The target is a lipoprotein SmpA/OmlA domain-containing protein from Magnetospirillum sp. 64-120, possibly a single domain of it.

Target sequence: MDTPADSASPPTAPDAVKPPPPPRPATPVPARVDPARLQGISGEQAVAMLGRPQADEPQQLGRLWRWRKGACVLTLALYPEVQGGGLRVVASDFTGTSDPGACLGAMTRPGAGDGR

Starting nanobody, numbered sequentially along its chain: QVQLQESGGGLVQAGGSLRLSCAVSGSISDFQVLDWYRQAPGKQRELVASLLLGRYANYADSVKGRFTITRDNAKNTVYLQMNSLKPEDTAVYYCHAIFLHGGRIRDIEQYWGQGTQVTVSS

All structures here are predicted, and every verdict on binding is computed from them rather than measured.

What happens when binder Leu53, a CDR2 residue lying against target Gln39 and Val90, changes to Phe? The predicted effect is negative, and the mutant has no reliable placement on the target. A rigid ring may fit this spot less well than leucine's smaller branched chain.

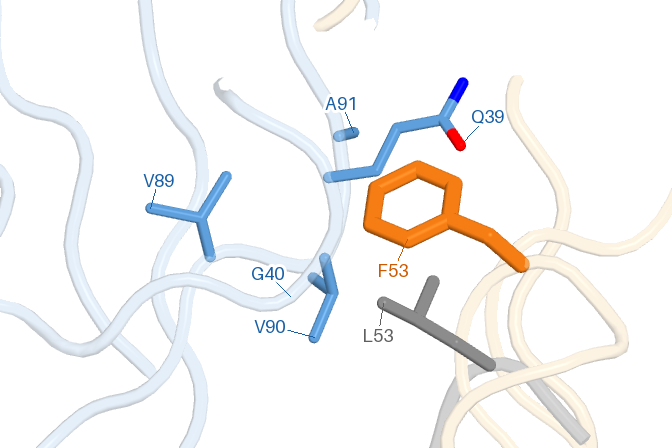
Leu53 to Phe near target Gln39 and Val90, with the old side chain gray, the new one orange and target residues blue. Each close-up shows one of several predicted models, with close polar atoms joined by dashes; the text counts only contacts that most of the models share.

Does Leu53 to Phe fare differently alongside Ile108 to Tyr, at a CDR3 position that grazes target Gln60, Leu64 and Ala77? This pair is predicted to be damaging, again leaving the pose uncertain. Phe53 is unfavorable alone, so little can be concluded about Tyr108.

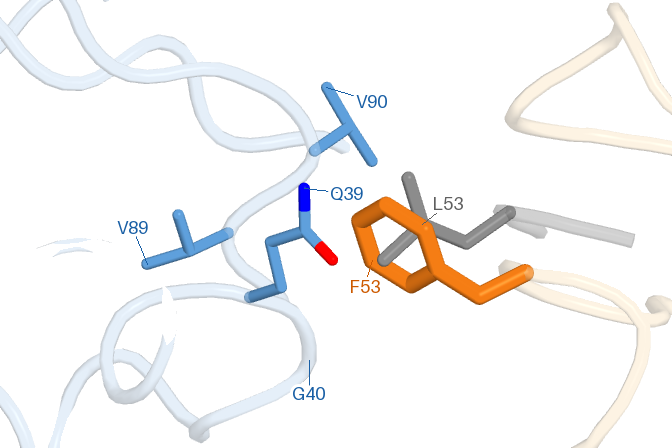
Leu53 to Phe beside target Gln39, Gly40, Val89 and Val90.

Binder Ser50 in CDR2 only brushes target Tyr79 and Val82. What does Ser50 to Trp do? It is predicted to stabilize the complex, and the mutant becomes the parent sequence, the basis for further swaps. Trp50 hydrogen-bonds to the backbone of target Pro80, while binder Asn58 gains contact with target Glu81 and binder Leu47 leaves target Val82. The indole probably spans a gap that serine cannot, bringing its NH to a backbone carbonyl.

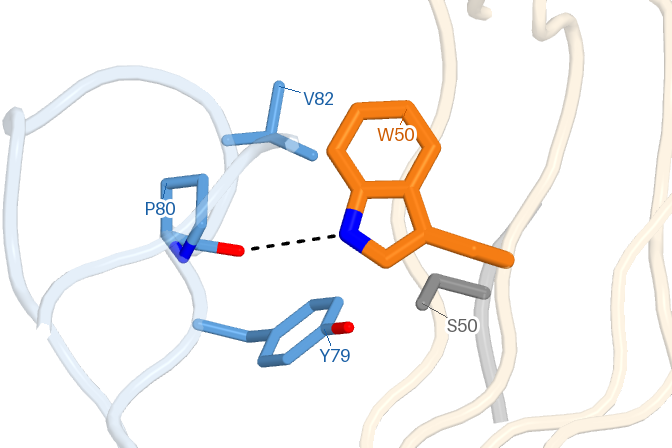
Ser50 to Trp beside target Tyr79, Pro80 and Val82.

How does the binder respond to Val33 to Tyr together with Asn58 to Leu? Val33 in CDR1 rests on target Tyr79, while Asn58 in CDR2 touches target Glu81 and Val82 and hydrogen-bonds to the latter's backbone. The mutant is far less likely to bind, by the model, and has no dependable pose. Crowding at 33 or the missing amide at 58 could be responsible.

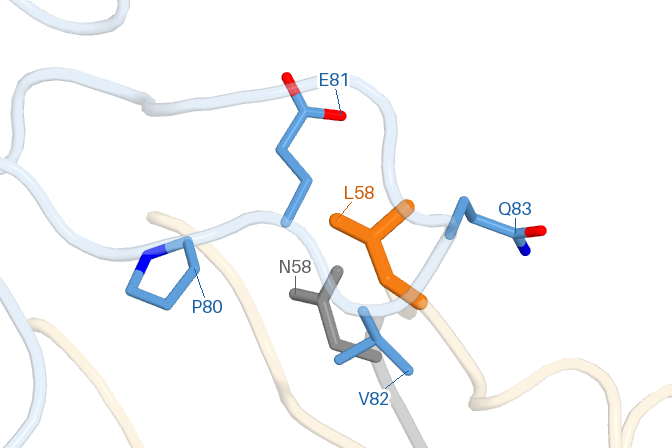
Asn58 to Leu beside target Pro80, Glu81, Val82 and Gln83.

Can Asn58 to Ser preserve those contacts with target Glu81 and Val82? The predicted effect is strongly negative, with no clear binding mode. Serine is polar but may be too short to replace the amide.

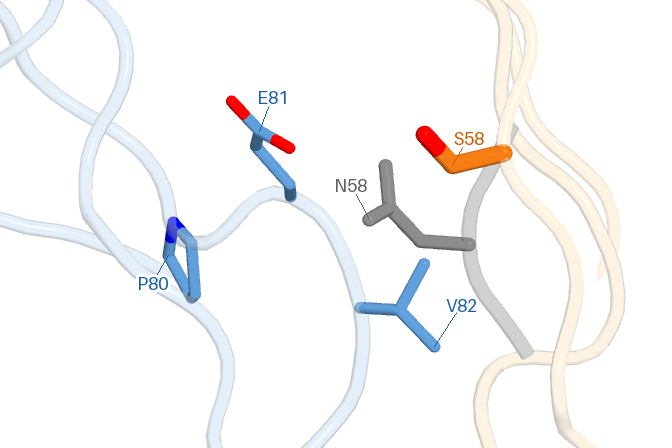
Asn58 to Ser beside target Pro80, Glu81 and Val82.

What about Asn58 to Ile, setting a hydrophobic side chain against the same two target residues? This is predicted to be very damaging, and the model cannot place the binder with confidence. Isoleucine offers no side-chain hydrogen bond, so nonpolar bulk seems a poor substitute here.

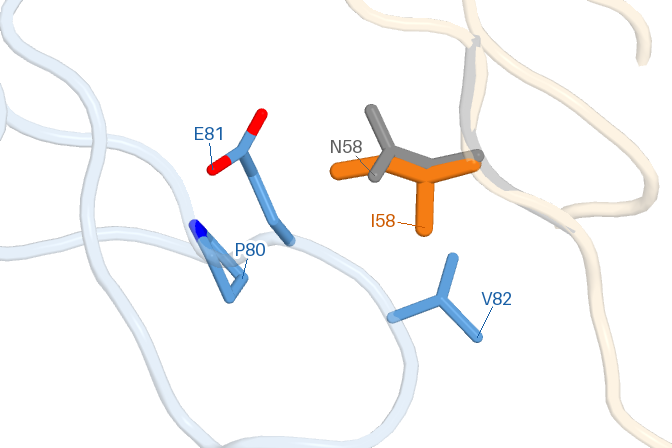
Asn58 to Ile, laid onto the parent's pose, near target Pro80, Glu81 and Val82.

Binder Tyr56 in CDR2 leans on target Arg88. What follows from Tyr56 to Gln? The swap is predicted to destabilize the complex severely, leaving its arrangement unresolved. Aromatic rings pair well with arginine, and flexible glutamine probably cannot supply an equivalent surface.

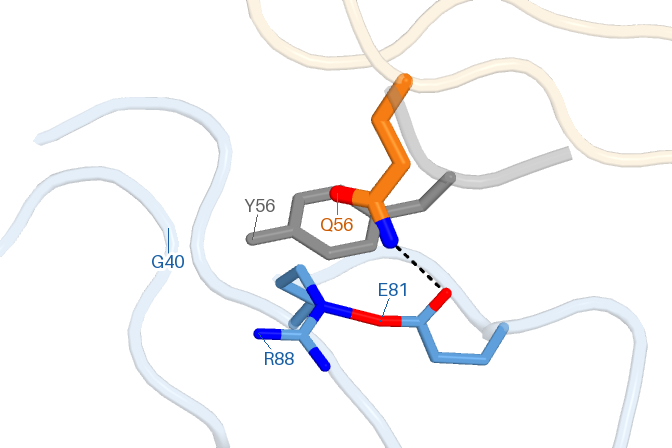
Tyr56 to Gln near target Gly40, Glu81 and Arg88.

How does Asn58 to Glu affect the contact with target Glu81 and Val82? By the model, binding becomes much less likely, and no trustworthy pose emerges. The longer side chain cannot normally donate a hydrogen bond, and its negative charge may repel Glu81.

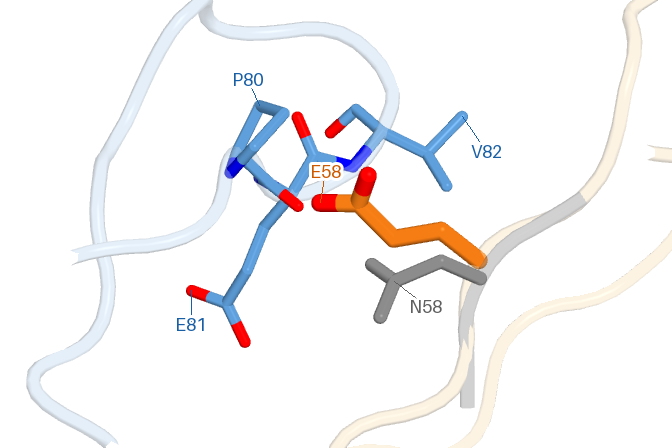
Asn58 to Glu, laid onto the parent's pose, near target Pro80, Glu81 and Val82.

What if Tyr56 to Phe removes just the hydroxyl from the ring touching target Arg88? This is predicted to be advantageous and is carried into the parent sequence. Phe56 keeps Arg88 and also meets target Gly40. Taken with the glutamine result, this suggests that the ring is what matters and may settle more closely without its hydroxyl.

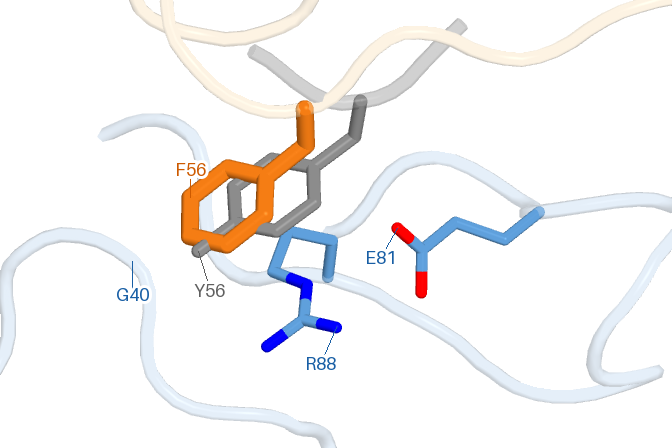
Tyr56 to Phe near target Gly40, Glu81 and Arg88.

Binder Ile105 in CDR3 covers target Leu64, Thr75, Leu76, Ala77, Ala91, Ser92 and Asp93. Does Ile105 to Val make a difference? The swap is predicted to be tolerated, without a clear gain, so the parent sequence stays. Val105 gives up target Leu76 but adds a backbone hydrogen bond to target Gln59, changes that may offset each other.

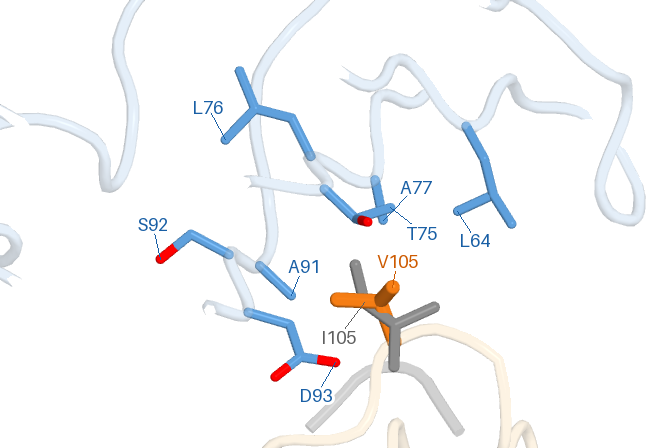
Ile105 to Val among target Leu64, Thr75, Leu76, Ala77 and Ala91 to Asp93.

What comes of combining Phe56 to Ser with Gln110 to Ile? Phe56 contacts target Gly40 and Arg88, whereas Gln110 in CDR3 only skims target Gln60. The predicted effect is sharply negative, and the binder's position becomes uncertain. Losing the ring would fit the glutamine result at 56, though Ile110 may contribute.

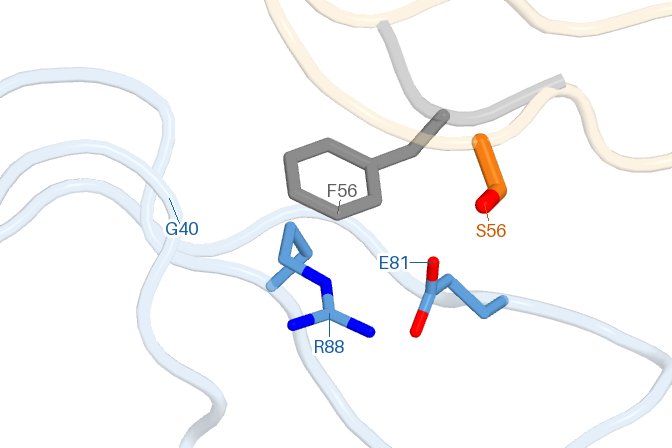
Phe56 to Ser, laid onto the parent's pose, near target Gly40, Glu81 and Arg88.

In the current parent sequence, binder Asn58 rests on target Glu81 alone. How does Asn58 to Gly fare? It is predicted to destabilize the complex greatly, with no well-defined pose. Glycine removes the side-chain contact and may loosen this part of CDR2.

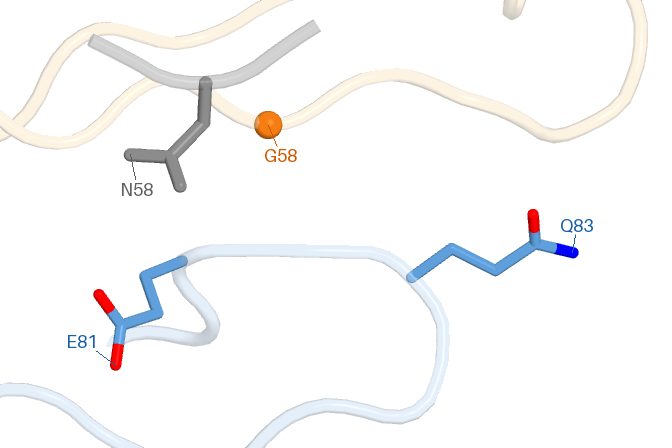
Asn58 to Gly near target Glu81 and Gln83.

Val33 to Thr keeps the shape of the side chain on target Tyr79 but exchanges a methyl for a hydroxyl. Does that matter? The mutant is far less likely to bind, by the model, and lacks a convincing placement. Burying an unpaired hydroxyl against the ring is a plausible cost.

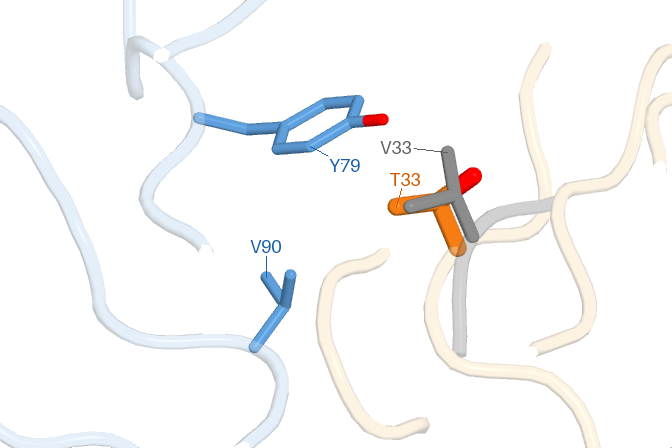
Val33 to Thr beside target Tyr79 and Val90.

What do Asn58 to Trp and Tyr59 to His do together, where binder Asn58 meets target Glu81 and its CDR2 neighbor Tyr59 grazes target Val82? The pair is predicted to be highly damaging, and the pose is indeterminate. The other swaps at 58 make tryptophan a suspect, but histidine's share is unknown.

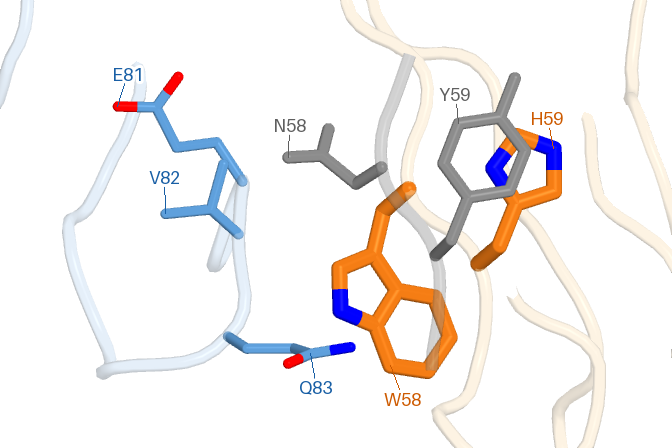
Asn58 to Trp and Tyr59 to His near target Glu81, Val82 and Gln83.

And Tyr59 to Ser paired with Ile98 to Val? Tyr59 lightly touches target Val82, and Ile98 in CDR3 sits against target Tyr79. The predicted effect is strongly negative. Ser59 makes no consistent contact, Val98 merely brushes target Leu61, and binder Asn58 loses target Glu81. Shortening both side chains probably loosens the fit, though neither can be blamed individually.

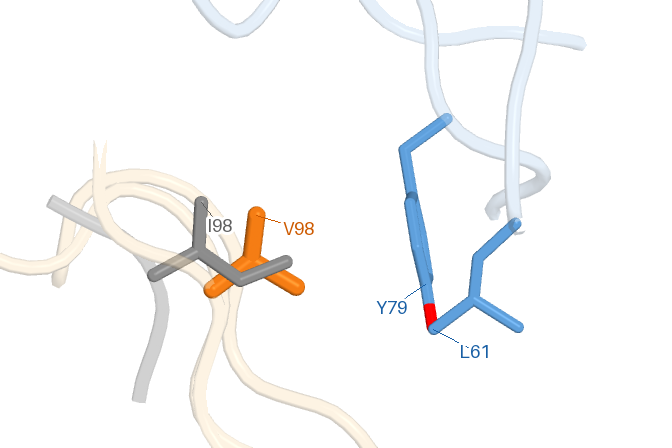
Ile98 to Val near target Leu61 and Tyr79.

How does Ile98 to Leu, which moves a branch without changing size, work out at the contact with target Tyr79? The mutant is more likely to bind, by the model, and becomes the parent sequence. Leu98 presses on target Leu61, while binder Ile105 gains a backbone hydrogen bond to target Asp93 and leaves target Leu64. Leucine's shape may let CDR3 seat itself better.

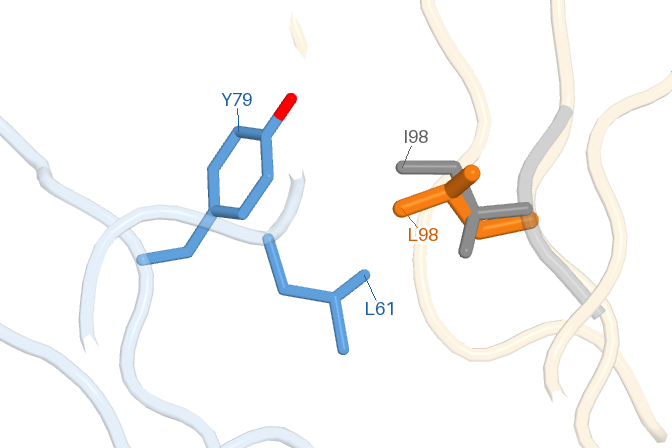
Ile98 to Leu near target Leu61 and Tyr79.

What results from Leu100 to Ile plus Ile105 to Val? In CDR3, Leu100 just reaches target Ala91, while Ile105 covers target Thr75 to Ala77 and Ala91 to Asp93, its backbone bonded to Asp93. The predicted effect is positive, and both swaps join the parent sequence. Ile100 fits against Ala91, and Val105 leaves target Leu76 and Ala77 but makes backbone hydrogen bonds to both target Gln59 and Asp93. Binder Arg106 now touches target Leu64 and forms a salt bridge with target Glu57, despite lying near the like-charged target Arg66. Binder Arg104 loses its salt bridge to Asp93. The loop appears to shift as a unit, and since Val105 was neutral in an earlier parent, neither swap can take sole credit.

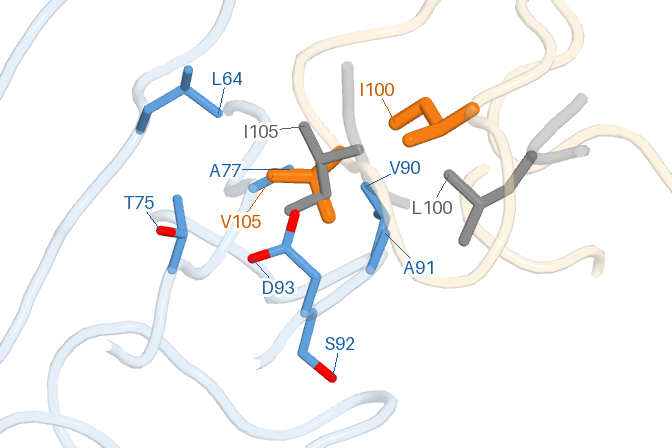
Leu100 to Ile and Ile105 to Val near target Leu64, Thr75, Ala77 and Val90 to Asp93.

Binder Gln32 in CDR1 lies on target Val90. What does the shortening of Gln32 to Asn bring? The predicted effect is neutral, and the parent sequence keeps Gln32. Asn32 retains the contact and adds a hydrogen bond to Val90's backbone, so the contacts alone do not explain the lack of gain.

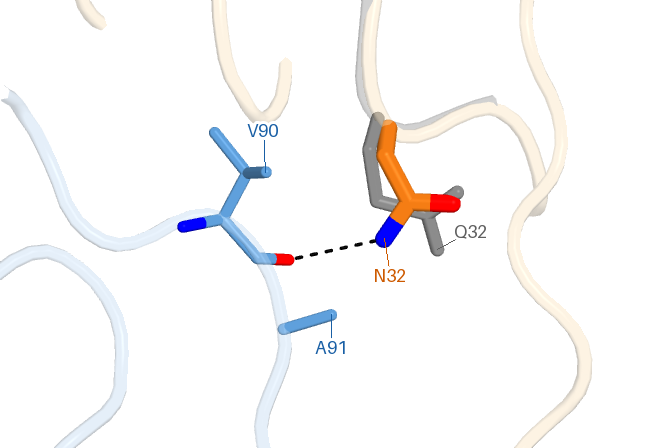
Gln32 to Asn beside target Val90 and Ala91.

The best design overall carries Ser50 to Trp, Tyr56 to Phe, Ile98 to Leu, Leu100 to Ile and Ile105 to Val. It has a confidently modelled interface and is predicted to be far more likely to bind than the starting nanobody.

Its sequence: QVQLQESGGGLVQAGGSLRLSCAVSGSISDFQVLDWYRQAPGKQRELVAWLLLGRFANYADSVKGRFTITRDNAKNTVYLQMNSLKPEDTAVYYCHALFIHGGRVRDIEQYWGQGTQVTVSS

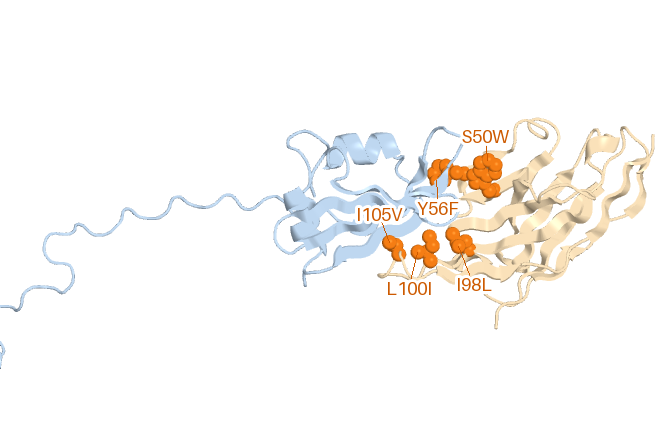
The whole final complex, with the target pale blue, the binder pale orange and side chains that differ from the start as orange spheres.

For this target, the predictions favor closely fitted hydrophobic side chains around its Tyr79, Val90 and Ala91: binder Val33, Leu52 and Leu98 on Tyr79, Leu53 on Val90, and Ile100 on Ala91. They favor a ring at binder position 56 against target Arg88, preferably Phe, and Trp50 with Asn58 along target Pro80 and Glu81. In CDR3, a branched aliphatic residue at 105 covers the target's strands and bonds to them through its backbone, while binder Arg106 pairs with target Glu57. Binder position 32 accepts either amide. The predictions argue against Phe at 53, a hydroxyl at 33, losing the ring at 56, and shortening 59 and 98 together. Above all they favor keeping Asn58, since every mutant that replaces it fares far worse.